Substitutions in a minibinder against oxidized purine nucleoside triphosphate hydrolase

The target is oxidized purine nucleoside triphosphate hydrolase from Micrococcales.

Target sequence: MSTMLSSREARRLTHPGGSGMLAVMMTPMCLVFLLRDTPGGQEVLLGLKQRGFGTGRIVGIGGHVEPGETDLEAGVRETFEETGLRVAPADLYDAGRVVFRFPASPGTDMSVALYRTTTWTGELVASDELDPQWHPVAALPTDRMWDDSRIWLPHVLRGELIDADITYDRSGSLVAQVSLIVLPDPKPARSTISR

Starting binder sequence: IKIESLEVIVEPLNEDRLVVWVILKADGIKYIKYFLVPAKDFSDDDFDYDVEVEKISDTEINVEVEIVLYSDETGEIIILDVNINVVKN

Nothing here is measured experimentally: all structures and effects on binding are computed predictions.

1. The I32E substitution alters the binder's third strand, where Ile32 rests against target Leu180 and pairs with its backbone. The variant shows far poorer predicted binding than the parent sequence, here the starting design. No reliable bound arrangement emerges, probably because a carboxylate is costly to bury against leucine.

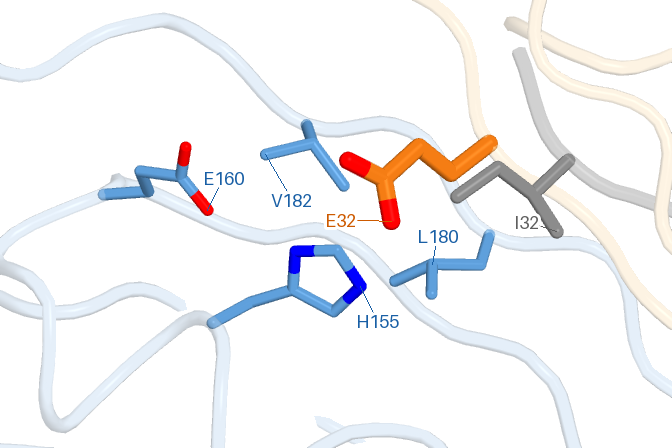
I32E on the parent's pose, with the old side chain gray, the new one orange, and target His155, Glu160, Leu180 and Val182 blue. Here and below, any dashes link polar atoms that lie close in one sampled model; the description keeps to bonds found in a majority of the models.

2. Y34S replaces binder Tyr34, which hydrogen-bonds to target Arg150, contacts Ile151, Val175, Gln177 and Val178, and pairs with the Val178 backbone. With serine present, the binder's hold is predicted to loosen. Ser34 keeps the pairing and adds a hydrogen bond to that backbone, but the binder shifts and its Leu36 no longer pairs with target Ala176. New contacts from binder Trp21 and Phe35 apparently cannot make up for the missing ring.

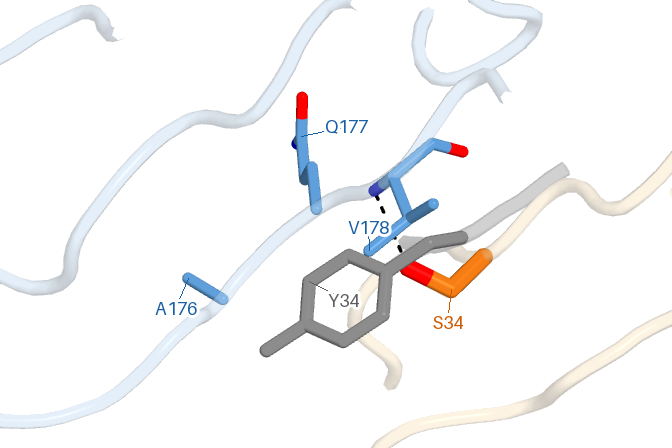
Y34S near target Ala176, Gln177 and Val178, with the earlier binder overlaid on the new pose.

3. I32N places a neutral amide where binder Ile32 meets target Leu180. Under this substitution, modelled binding is much worse, and the binder cannot be placed with confidence. Since glutamate and asparagine fare alike, loss of hydrophobic packing is a likelier cause than charge alone.

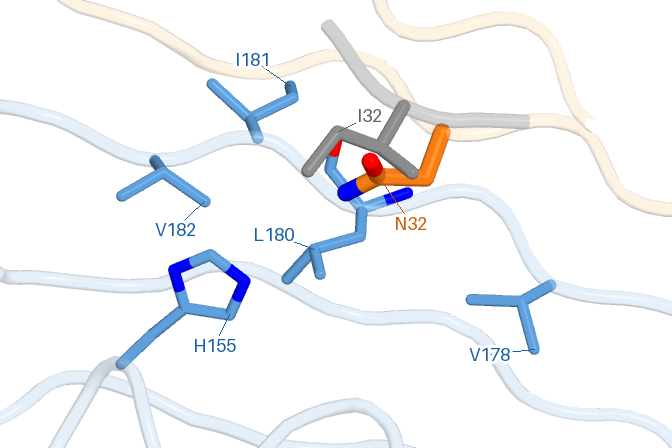
I32N on the parent's pose, near target Val178, Leu180 and Val182.

4. K33I removes the third-strand lysine that lies against target Ser179 and hydrogen-bonds to it. Binding is expected to stay about level with the parent sequence, which is retained. In a shifted pose, Ile33 only grazes target Val178, and binder Tyr34 loses contact with target Gln177. The lysine's hydrogen bond thus seems dispensable.

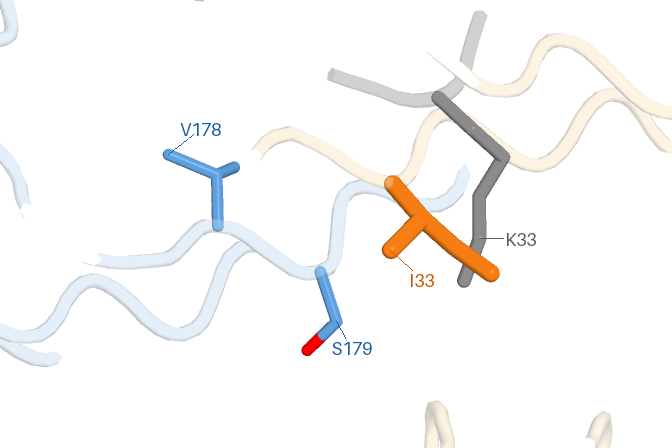
K33I beside target Val178 and Ser179.

5. I29E changes binder Ile29, which sits against target Leu183 early in the third strand. It is likely to be severely detrimental to binding. No dependable complex is obtained, plausibly because a charged group cannot replace a contact between aliphatic side chains.

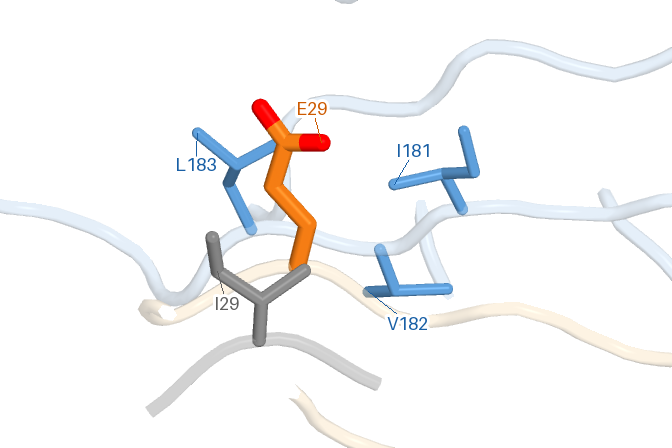
I29E on the parent's pose, near target Ile181, Val182 and Leu183.

6. L13W enlarges binder Leu13, a first-strand residue touching Leu174 in a target loop. The substitution is notable because it is predicted to impair binding greatly. The binder's position becomes uncertain, and the indole may be too bulky for the space leucine occupies.

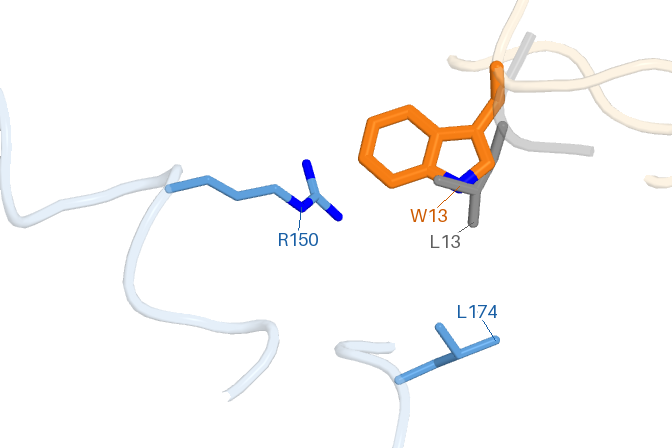
L13W on the parent's pose, near target Arg150 and Leu174.

7. L36Y replaces third-strand Leu36, which contacts target Leu174, Val175 and Ala176 and pairs with the Ala176 backbone. This variant shows much poorer computed binding. It has no trustworthy pose, perhaps because a long, rigid ring cannot fit while the backbones remain paired.

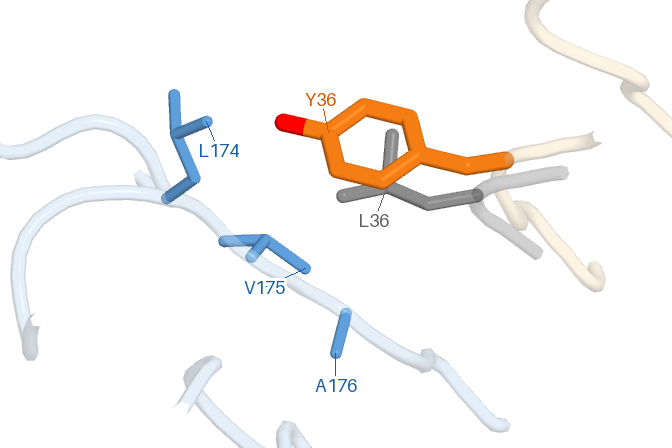
L36Y on the parent's pose, near target Leu174, Val175 and Ala176.

8. L36K puts lysine in place of the same leucine, against target Leu174 to Ala176. With lysine present, the binder's hold is expected to loosen sharply. No convincing complex forms; a positive charge presumably suits neither this nonpolar patch nor the nearby target Arg150.

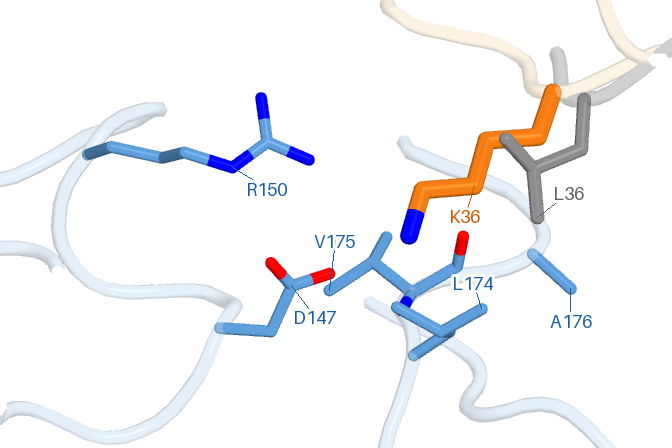
L36K on the parent's pose, near target Asp147, Arg150, Leu174 and Ala176.

9. K33Y exchanges the binder lysine that touches and hydrogen-bonds to target Ser179 for tyrosine. Under K33Y, predicted binding is better, and this variant becomes the parent sequence. Tyr33 lies against Ser179 without the hydrogen bond. As the pose shifts, binder Phe35 gains contact with target Leu13, while binder Tyr34 leaves target Gln177. Because isoleucine brings no gain here, the broad ring may matter more than removal of the charge.

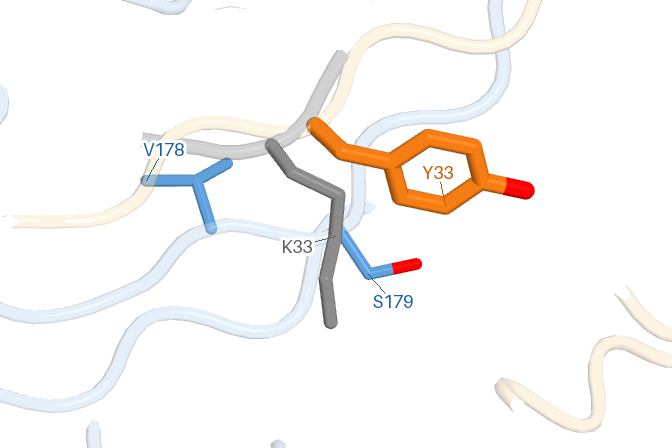
K33Y near target Val178 and Ser179, with the earlier binder overlaid on the new pose.

10. K30Y alters third-strand Lys30, whose backbone pairs with target Val182. Binding is expected to decrease steeply relative to the parent sequence. No reliable pose remains, a result the contacts do not explain, since tyrosine could in principle make the same backbone bond.

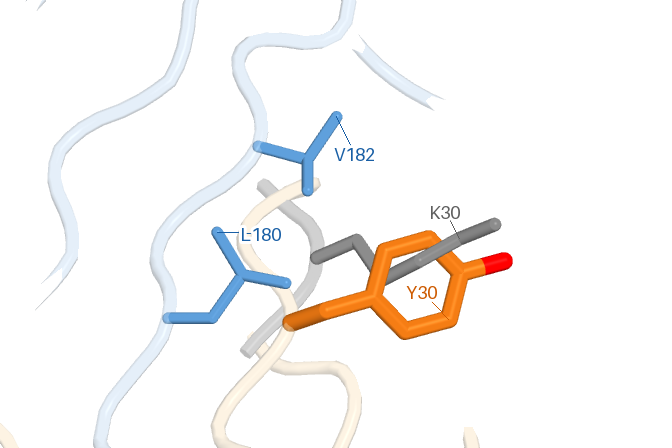
K30Y on the parent's pose, near target Leu180 and Val182.

11. V37I lengthens third-strand Val37, which in the parent sequence touches target Leu13. It is likely to be neutral for binding and is not carried forward. Ile37 merely brushes that leucine, suggesting that this contact contributes little.

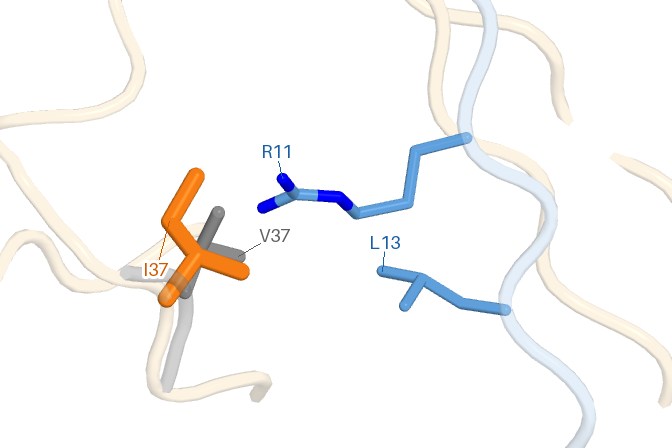
V37I beside target Arg11 and Leu13.

12. Y31L replaces the third-strand tyrosine resting on target Ile181. It merits attention because it impairs modelled binding. Leu31 still touches Ile181, but the pose shifts, and the smaller side chain probably covers the isoleucine less well than a flat ring does.

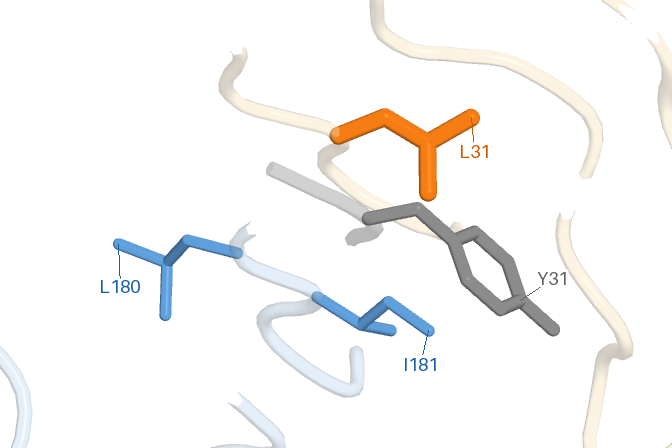
Y31L beside target Leu180 and Ile181.

13. L36Q changes binder Leu36, which now contacts target Leu174 and Ala176 and pairs with the latter's backbone. The variant shows poorer predicted binding. In a shifted pose, Gln36 only skims target Val175 and Ala176, the pairing disappears, and binder Phe35 loses contact with target Gln177. Taken with tyrosine and lysine, this suggests that the site needs both the shape and the nonpolar character of leucine.

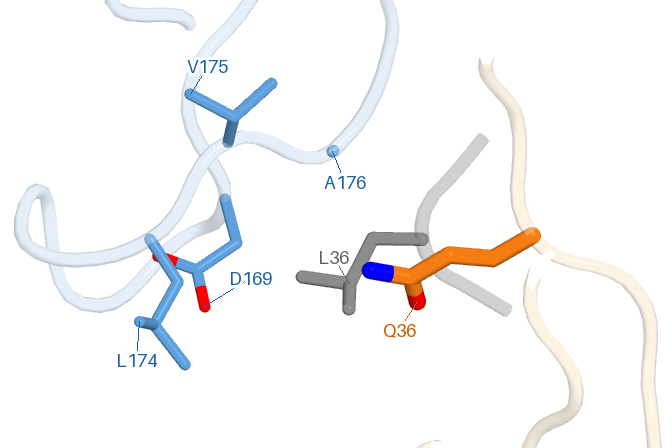
L36Q beside target Asp169, Leu174, Val175 and Ala176.

14. N83P introduces proline into the binder's sixth strand, where Asn83 has no persistent target contact. With proline present, the binder's hold is predicted to tighten greatly, and N83P joins K33Y in the parent sequence. Pro83 itself only grazes target Thr14 and His15. The pose shifts, however, so that target His15 gains packing from binder Tyr33 and a backbone hydrogen bond from binder Tyr34, although binder Lys30 approaches the like-charged target Arg158. The benefit seems indirect, perhaps arising from proline's restriction of the backbone.

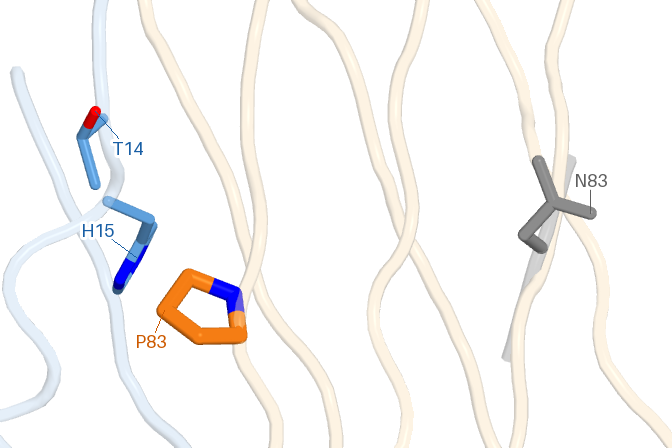
N83P near target Thr14 and His15, with the earlier binder overlaid on the new pose.

15. D41G removes the side chain of Asp41, a binder loop residue with no lasting target contact. Under D41G, computed binding is essentially unaffected, and the parent sequence stands. Gly41 is likewise unengaged. The bond from binder Tyr34 to target His15 is lost, suggesting that it is not decisive alone.

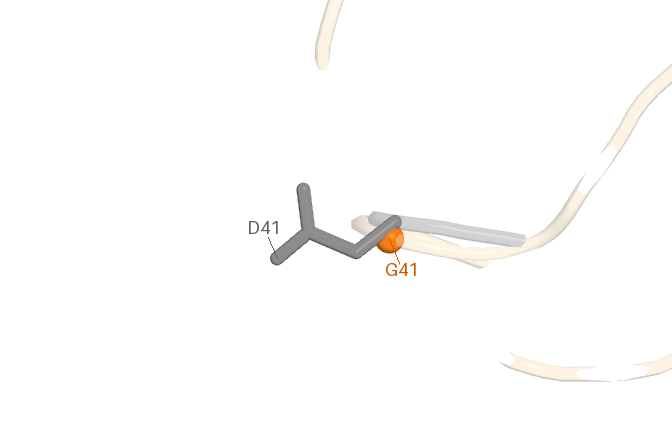
D41G, with no target residue close enough to be drawn.

16. Y34R replaces binder Tyr34, now hydrogen-bonded to target His15, Arg150 and Val178 and nestled against Ile151, Val175 and Val178. Binding is expected to fall far below that of the parent sequence. No credible pose is found. Like serine, arginine forfeits the ring, but it also brings positive charge toward Arg150, which may explain the larger penalty.

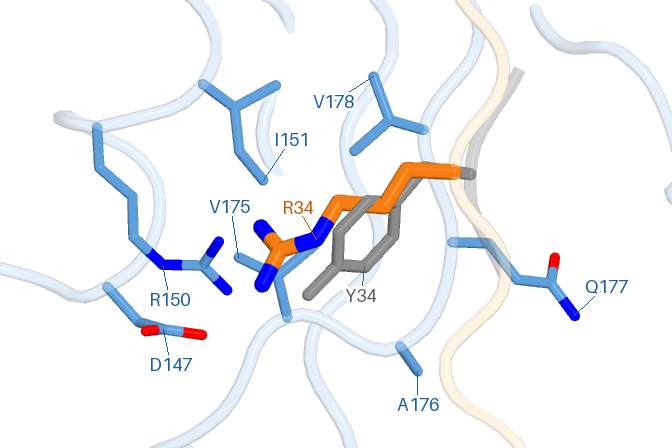
Y34R on the parent's pose, near target Arg150, Ile151, Val175 and Val178.

17. I77M alters sixth-strand Ile77, which touches target Ala10 and pairs with the backbones of Glu9 and Arg11. It is likely to be neutral for binding and is not retained. Met77 preserves these contacts, so either nonpolar side chain appears adequate.

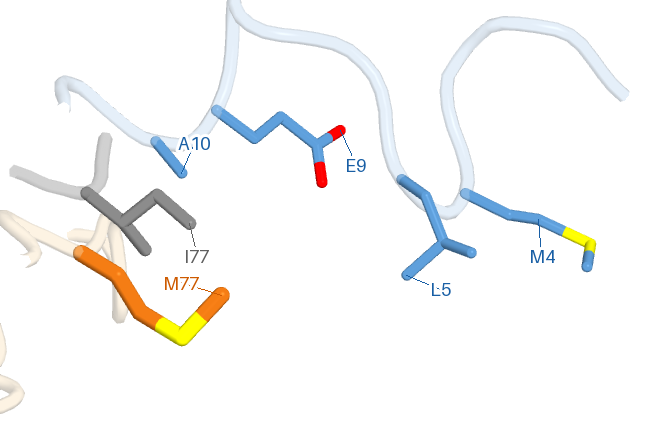
I77M beside target Met4, Leu5, Glu9 and Ala10.

18. R17N replaces second-strand Arg17, which forms a salt bridge with target Asp169. It is of interest because it is predicted to improve binding, and it is carried forward. Asn17 gives up the bridge and only brushes target Leu174, while binder Glu76 comes near the like-charged target Glu9. These contacts do not account for the gain.

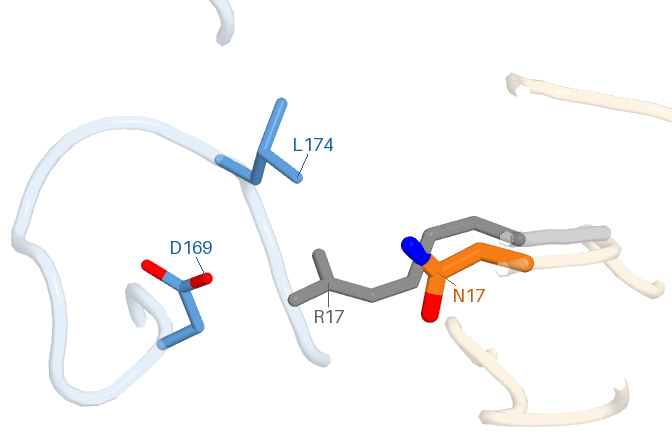
R17N beside target Asp169 and Leu174.

The best design of the series combines K33Y, N83P and R17N. It is predicted to bind far better than the starting design, and its interface is modelled with confidence.

Final binder sequence: IKIESLEVIVEPLNEDNLVVWVILKADGIKYIYYFLVPAKDFSDDDFDYDVEVEKISDTEINVEVEIVLYSDETGEIIILDVPINVVKN

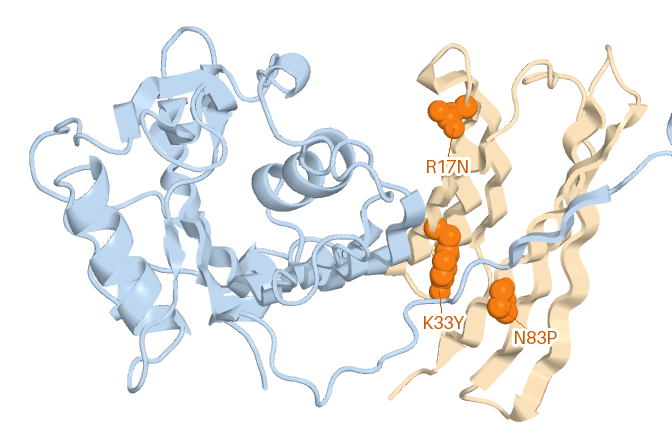
The whole final complex, with the target pale blue, the binder pale orange, and the side chains that differ from the start as orange spheres.

The predictions favor a binder whose third strand pairs with the target backbone from Ala176 to Val182 and covers the adjoining nonpolar surface. Aliphatic side chains are preferred at binder Ile29, Ile32 and Leu36, as at first-strand Leu13. Aromatic rings are preferred at Tyr31, Tyr33 and Tyr34, the last combining hydrophobic packing with a hydrogen bond to target Arg150. The binder's sixth strand pairs with the target from Glu9 to His15; here position 77 accepts isoleucine or methionine, and proline is strongly favored over asparagine at 83. At binder position 17, asparagine is favored over arginine despite the lost salt bridge.

The predictions argue against the charged or polar replacements tried at binder positions 29, 32, 34 and 36, against large rings at 13, 30 and 36, and against exchanging Tyr31 for leucine.